Scientist: An aspartate sits in a loop beside a run of hydrophobic residues on our target, the BRCT domain of DNA ligase from Dichelobacter nodosus. The binder is a nanobody, and numbering is sequential along each chain, with no antibody scheme.

The target sequence is: IIDAPLLGKTVVITGTLPSLSRAEAQKRLETLGAKVTSQVSRQTDFLLLGADAGSKLARAQAFSVPIIDEAQLQTWWQHYGNAV

The starting nanobody is: EVQLVESGGGLVQPGRSLTLSCAASGFTSDSYVDGWYRQAPGKQRELVAAISSVFTLYIDSVRGRFTISRDNAKNSIYLQMNSLRPEDTALYYCARSDLGPLYGEVELYWGQGTQVTVSS

In silico complex, binder last:
């Protein structure tokens, strides 16, 4: 029941990540079952935040969206993402 | 059980400084995104600053005046607030985003807040 640990989750990526490109981070999130969108909404489950995040952060505050970073994504990826 | 406890708020004159502290306890993960938020009367709660292992971030109105830091060995998060202005008056909250135990959940935890009042 953990084949897609982010199944049903909607994620927005904003800012510059330290080692992954946006495309690489999106691919990893999608491999884990998440839907990646460009717009923060009430359905956004968390925000993957990098440096220089801009206006999407202000919208995430309005919806109390939790913030994660690339190190936390790597934690999920290490545990679930290498096609066990 | 997890807990975040803020301290260090108070009443100060404009131009003065305060240091807020947040003591974290009961957390068992090794990676967090921590932040300070504030809520002024009649306004929505807003992020002020955030810190993680890979970034620090400030909203424009505090950049250059506030500094977020943390000491992972002491499980403490700090906000140094310099050159305080009346518009910084708010209830300040420490917050922590932690991963859930196994299945991609993100848990958002809040302290009860500490009041900062900047007034002549």
């Amino acid at each position: 029941i953990i084949d897609a640990p982010l199944l049903g989750k909607t994620v927005v990526i904003t800012g510059t990540l330290p080692s992954l490109s946006r495309a690489e981070a999106q691919k990893r999130l999608e491999t884990l079952g998440a839907k990646v969108t460009s717009q923060v909404s009430r359905q956004t489950d968390f925000l993957l935040l990098g440096a220089d995040a801009g206006s999407k952060l202000a919208r995430a505050q309005a919806f109390s969206v939790p913030i994660i970073d690339e190190a936390q994504l790597q934690t999920w990826w290490q545990h679930y993402g290498n096609a066990v | 059980e997890v807990q975040l406890v803020e301290s260090g708020g108070g009443l100060v004159q404009p131009g003065r400084s305060l240091t807020l502290s947040c003591a974290a306890s009961g957390f068992t993960s090794d990676s967090y995104v921590d932040g300070w938020y504030r809520q002024a009367p009649g306004k929505q709660r807003e992020l002020v600053a955030a810190i993680s292992s890979v970034f620090t971030l400030y909203i424009d109105s505090v950049r250059g005046r506030f500094t977020i830091s943390r000491d992972n060995a002491k499980n403490s998060i700090y906000l140094q607030m310099n050159s305080l202005r009346p518009e910084d008056t708010a209830l300040y909250y420490c917050a922590r985003s932690d991963l859930g135990p196994l299945y991609g959940e993100v848990e958002l935890y809040w302290g009860q807040g500490t009041q900062v009042t900047v007034s002549s």

How does the binder meet that aspartate?

Colleague: Every structure and binding outcome here is a computed prediction, not a measurement. The aspartate, target Asp69, touches binder Val33 in CDR1 and Val54 and Phe55 in CDR2, and hydrogen-bonds with binder Ser52. In CDR3, Ser97 bonds to the backbone of target Ile67, while Val106 nestles among target Phe46, Pro66, Ile68 and Trp76.

Scientist: What happens with Leu57Lys in CDR2 and Glu105Arg in CDR3?

Colleague: A large predicted loss, so the start remains the incumbent, our running best. Binder Leu57 lay against target Leu49, Ala53 and Leu57, while Glu105 only grazed target Trp76. The variant has no reliable placement. A charge on that hydrophobic patch may be responsible, but neither replacement is isolated.

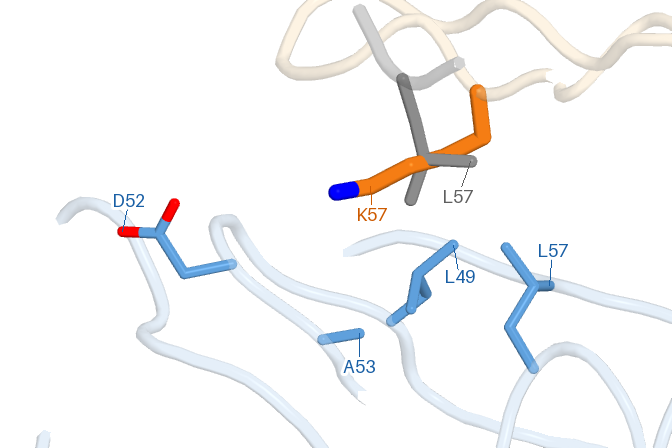
Leu57Lys, with the old side chain gray, the new one orange, and target Leu49, Asp52, Ala53 and Leu57 blue. Only one of the repeated predictions is pictured each time, with dashes for its possible hydrogen bonds; a bond that most other predictions lack is treated as absent in the text.

Scientist: And Ser97Leu, Leu102Val and Tyr103Leu, all in CDR3?

Colleague: They underperform badly in silico, leaving no credible pose. Leu102 had no lasting contact, and Tyr103 brushed target Pro5 and Tyr80. Leucine at 97 lacks the hydroxyl that bonded to target Ile67, which is one plausible cause.

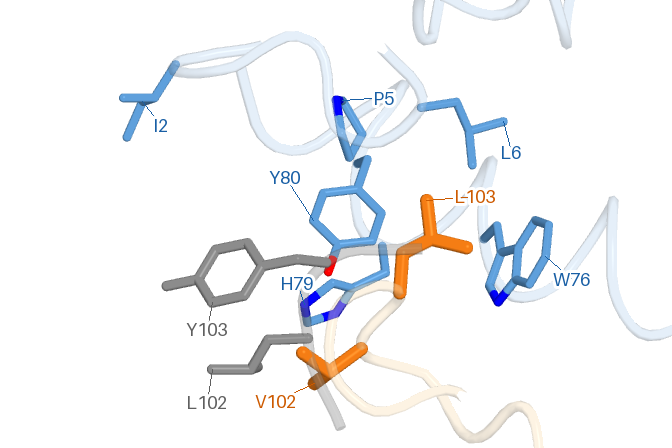
Tyr103Leu and Leu102Val beside target Pro5, Trp76, His79 and Tyr80.

Scientist: How about Leu57Ile with Leu99Gln in CDR3?

Colleague: The pair outperforms the start in silico and is carried forward. Binder Ile57 retains only target Leu49. Leu99 rested on target Gln72, Thr75 and Trp76; glutamine meets Ile68 and Gln72 and hydrogen-bonds to the Asp69 backbone. Binder Ser31 also gains a bond to Gln72. The added polar contacts may explain the gain, though the replacements share the credit.

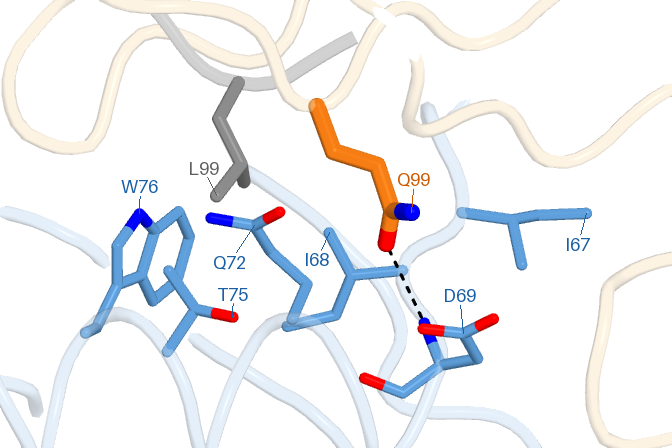
Leu99Gln with target Ile68, Asp69, Gln72, Thr75 and Trp76.

Scientist: What about Val54Gly, Ser97Thr and Gln99Gly?

Colleague: They are predicted to be tolerated, about level with the incumbent, which stays. The glycines give up Val54's contacts with target Pro18 and Asp69, and Gln99's backbone bond. Threonine keeps a hydroxyl bonded to target Ile67 and adds Pro66, while binder Tyr103 bonds to the backbone of target His79. Such gains may offset the losses.

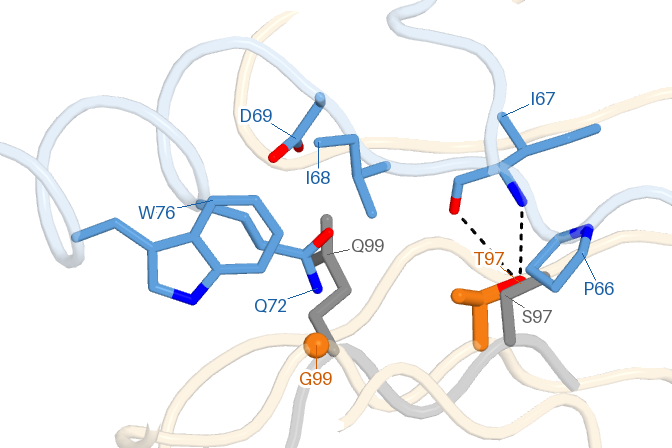
Ser97Thr and Gln99Gly near target Pro66, Ile67, Asp69 and Gln72.

Scientist: How do Ser52Thr and, in CDR3, Leu108Tyr fare?

Colleague: The modelled interface deteriorates. Threonine still touches target Asp69 but loses the hydrogen bond, and binder Val54 and Phe55 lose contact with that aspartate. Tyr108 keeps target Pro66 but not Ser64. Threonine's extra methyl may disturb the fit, although the tyrosine could contribute.

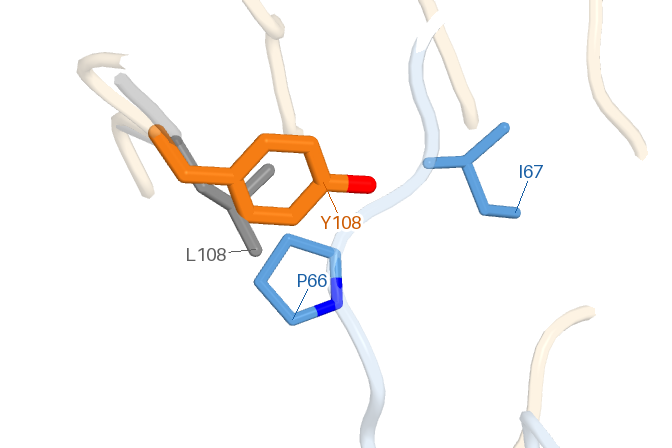
Leu108Tyr by target Pro66 and Ile67, with the old binder laid onto the new pose.

Scientist: And Ser52Asp with Gly104Asn in CDR3?

Colleague: That trial is predicted to be severely damaging, with no dependable pose. Aspartate puts a negative charge where serine bonded to target Asp69, suggesting repulsion. Asparagine also adds bulk where glycine skimmed target Leu6, Lys9, Phe46 and Trp76.

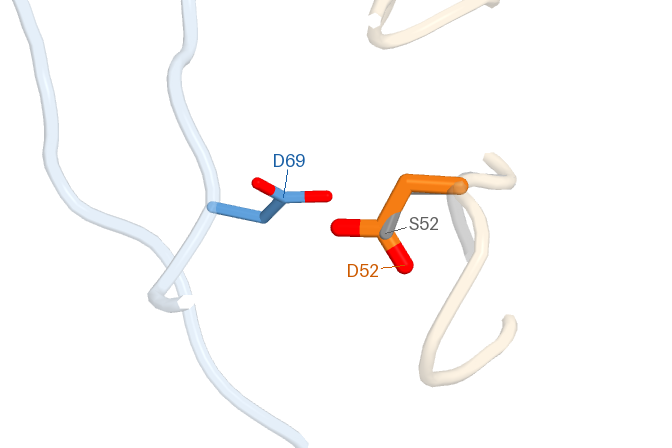
Ser52Asp and target Asp69, with the variant laid onto the earlier design's pose.

Scientist: What comes of Val54Gly, Gln99Leu and Val106Leu?

Colleague: A predicted loss. Position 54 loses its contacts, Leu99 reaches target Trp76 but cannot bond to the Asp69 backbone, and Leu106 no longer touches target Ile68. Binder Ser31's bond to target Gln72 and Glu105's salt bridge to target Lys9 also vanish. Both disappeared in the tolerated Val54Gly trial too, so the leucines' fit may matter more.

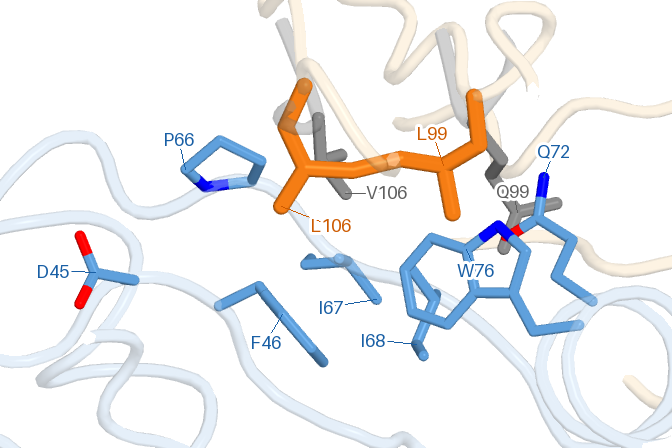
Val106Leu and Gln99Leu among target Phe46, Pro66, Ile68, Gln72 and Trp76.

Scientist: How does Val33Tyr with Phe55Tyr compare?

Colleague: It underperforms by a wide margin in silico and cannot be placed with confidence. Val33 sat against target Ile67, Ile68 and Asp69, where tyrosine may be too large. Phe55 touched target Leu49 and Asp69, and an added hydroxyl could also be awkward there.

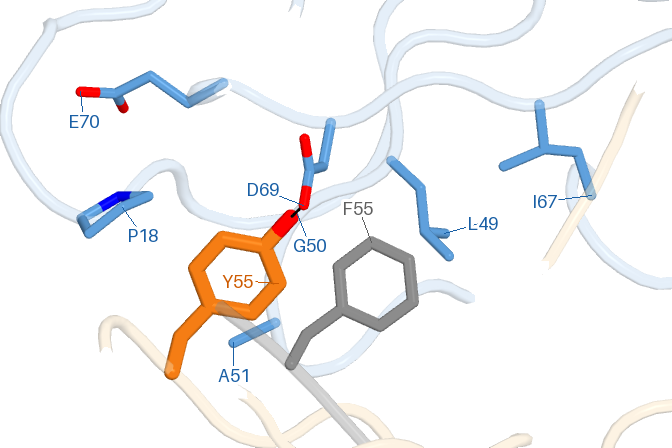
Phe55Tyr alongside target Leu49, Gly50, Ala51 and Asp69.

Scientist: And Ser52Arg with Phe55Leu?

Colleague: A heavy predicted loss, without a settled pose. Arginine could in principle pair with target Asp69, but it may be too long for the space serine occupied. The ring against target Leu49 goes at the same time, so the cause is uncertain.

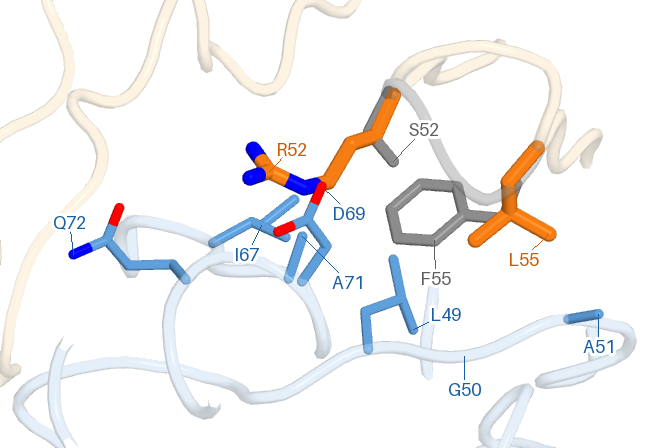
Phe55Leu and Ser52Arg near target Leu49 and Asp69, with the variant laid onto the earlier design's pose.

Scientist: What do Ile57Asp and Leu108Asp do?

Colleague: The modelled interface deteriorates sharply, and no convincing arrangement emerges. Binder Ile57 covered target Leu49, and Leu108 lay against target Ser64 and Pro66. Burying carboxylates without charged partners is costly, which probably counts against this pair.

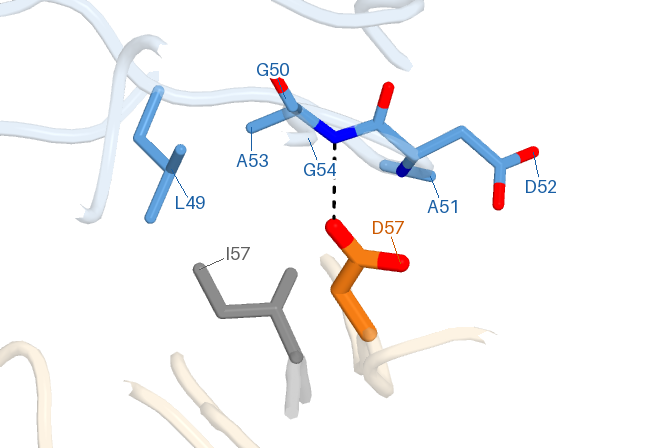
Ile57Asp beside target Leu49, Ala51, Asp52 and Ala53.

Scientist: What about Tyr103Phe alone?

Colleague: It is predicted to be advantageous and joins the incumbent. Tyrosine leaned on target Tyr80, whereas phenylalanine sits among Pro5, Trp76, His79 and Tyr80. Only the hydroxyl differs, so removing it apparently lets the ring settle into this largely aromatic patch.

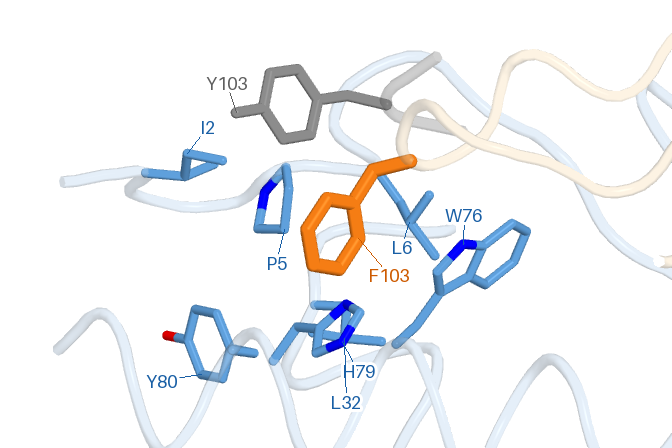
Tyr103Phe with target Pro5, Trp76, His79 and Tyr80.

Scientist: And Ser52Asn with Glu105Gly?

Colleague: The variant falls far behind in silico and has no trustworthy pose. Glu105 has no stable target contact in this incumbent, so suspicion falls on disturbing Ser52's bond to target Asp69. A glycine at 105 could, however, also loosen CDR3.

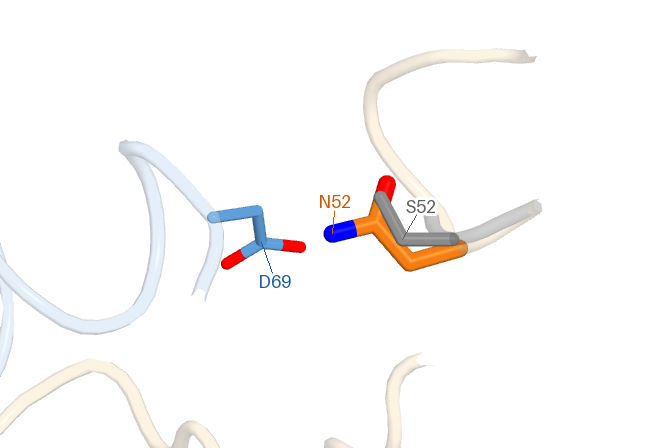
Ser52Asn and target Asp69, with the variant superimposed on the earlier design's pose.

Scientist: How does Phe55Leu do by itself?

Colleague: It is a predicted loss. Leucine keeps target Leu49 but exchanges Asp69 for Gly50, and the backbone of binder Gly104 loses its hydrogen bond to target Lys9. In this setting, the smaller side chain may cover the surface less well.

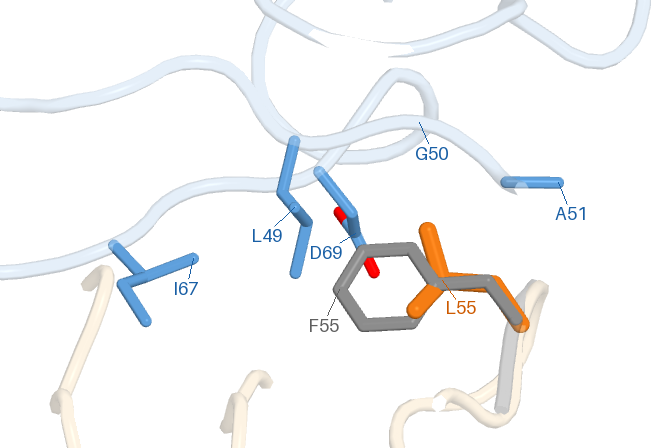
Phe55Leu near target Leu49, Gly50 and Asp69.

Scientist: What does Gly104Met change?

Colleague: It is predicted to be strongly damaging. Methionine reaches target Pro5, Leu6, Trp76 and Tyr80, and binder Leu102 gains contacts too. But the backbone bond to target Lys9 goes, and binder Phe103 loses Pro5, Trp76 and His79. Methionine seems to compete with its neighbour for the same patch, so new contacts need not mean a better interface.

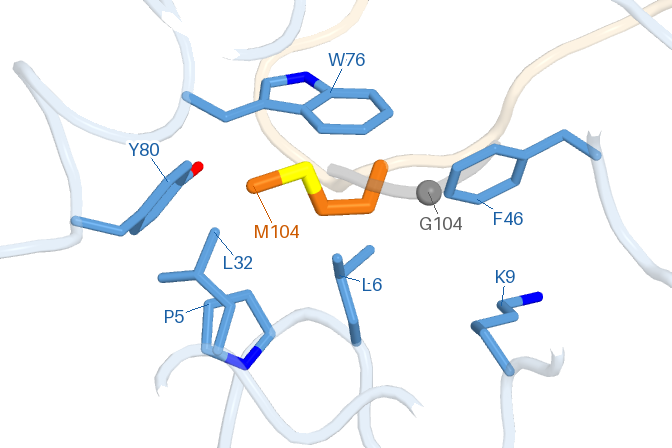
Gly104Met among target Pro5, Leu6, Lys9, Trp76 and Tyr80.

Scientist: And Phe55Thr, Gln99Leu and Val106Ala together?

Colleague: The modelled interface deteriorates greatly. Thr55 gives up target Leu49 and Asp69 and merely grazes Ala51. Leu99 forfeits the bond to the Asp69 backbone, and Ala106 retains only target Phe46. Bonds from binder Ser31 and Gly104 also go. Reduced hydrophobic cover and lost hydrogen bonds probably add up.

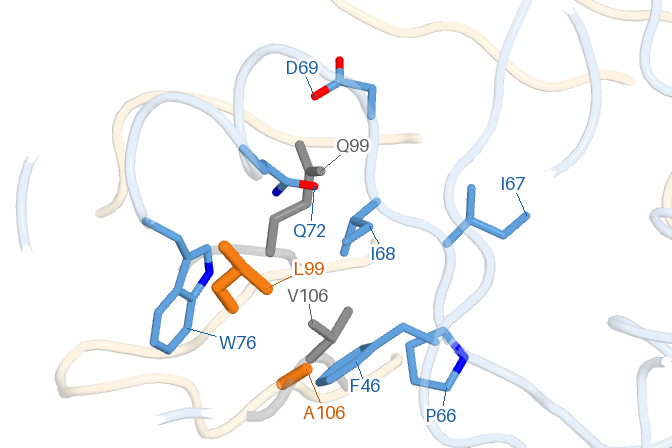
Gln99Leu and Val106Ala with target Phe46, Pro66, Ile68, Asp69 and Trp76.

Scientist: What about Phe55Leu with Pro101Gly and Leu102Gly in CDR3?

Colleague: This is a predicted gain, and all three are carried forward. The contacts don't explain it. Leu55 touches target Leu49 and Gly50, and Gly104's bond is lost, just as with Phe55Leu alone. Position 101 still lacks a steady partner, and 102 still brushes target Trp76. Since Phe55Leu alone underperforms, the glycines together appear to make the difference, perhaps by relieving loop strain.

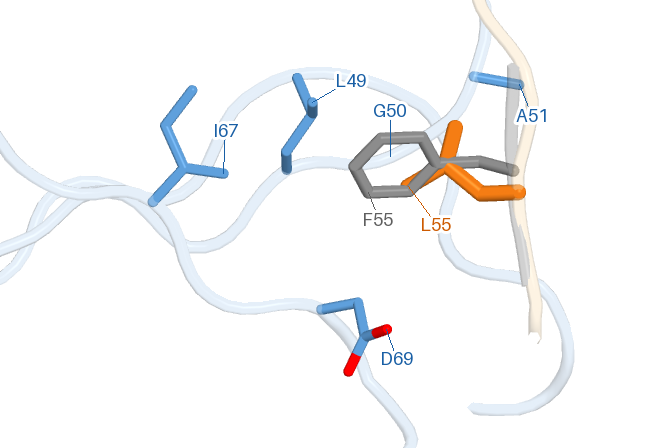
Phe55Leu beside target Leu49, Gly50, Ala51 and Asp69.

Scientist: Which design is best overall?

Colleague: The one carrying Phe55Leu, Leu57Ile, Leu99Gln, Pro101Gly, Leu102Gly and Tyr103Phe. It far outperforms the start in silico, with moderate confidence in its predicted interface.

Its sequence is: EVQLVESGGGLVQPGRSLTLSCAASGFTSDSYVDGWYRQAPGKQRELVAAISSVLTIYIDSVRGRFTISRDNAKNSIYLQMNSLRPEDTALYYCARSDQGGGFGEVELYWGQGTQVTVSS

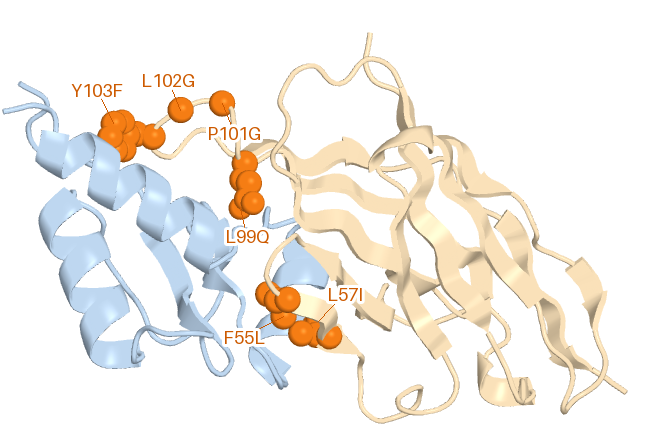
The whole final complex, with the target pale blue, the binder pale orange and side chains that differ from the start as orange spheres.

Scientist: So what does this target want from a binder?

Colleague: The predictions favor well-placed hydrogen bonds flanked by hydrophobic side chains of the appropriate size. Binder Ser52 and Gln99 bond to target Asp69, Ser31 to target Gln72, and a small hydroxyl residue at 97 to the target Ile67 backbone. Gln99 is dispensable in one combination, whereas every variant replacing Ser52 underperforms, though always alongside another replacement.

Around these bonds, they favor valines at binder positions 33 and 106 against target Ile68 and its surroundings, hydrophobic residues at 55 and 57 over target Leu49, and leucine at 108 on target Pro66. Phenylalanine at 103 suits the patch around target Trp76 and Tyr80, with glycine at 104 leaving it room. Leucine at 55 is favored only in the company of glycines at 101 and 102.

The predictions argue against bulk at 104 and, less certainly because the replacements come in groups, against larger residues at 33 or 52, charges at 57 or 108, and resizing Val106.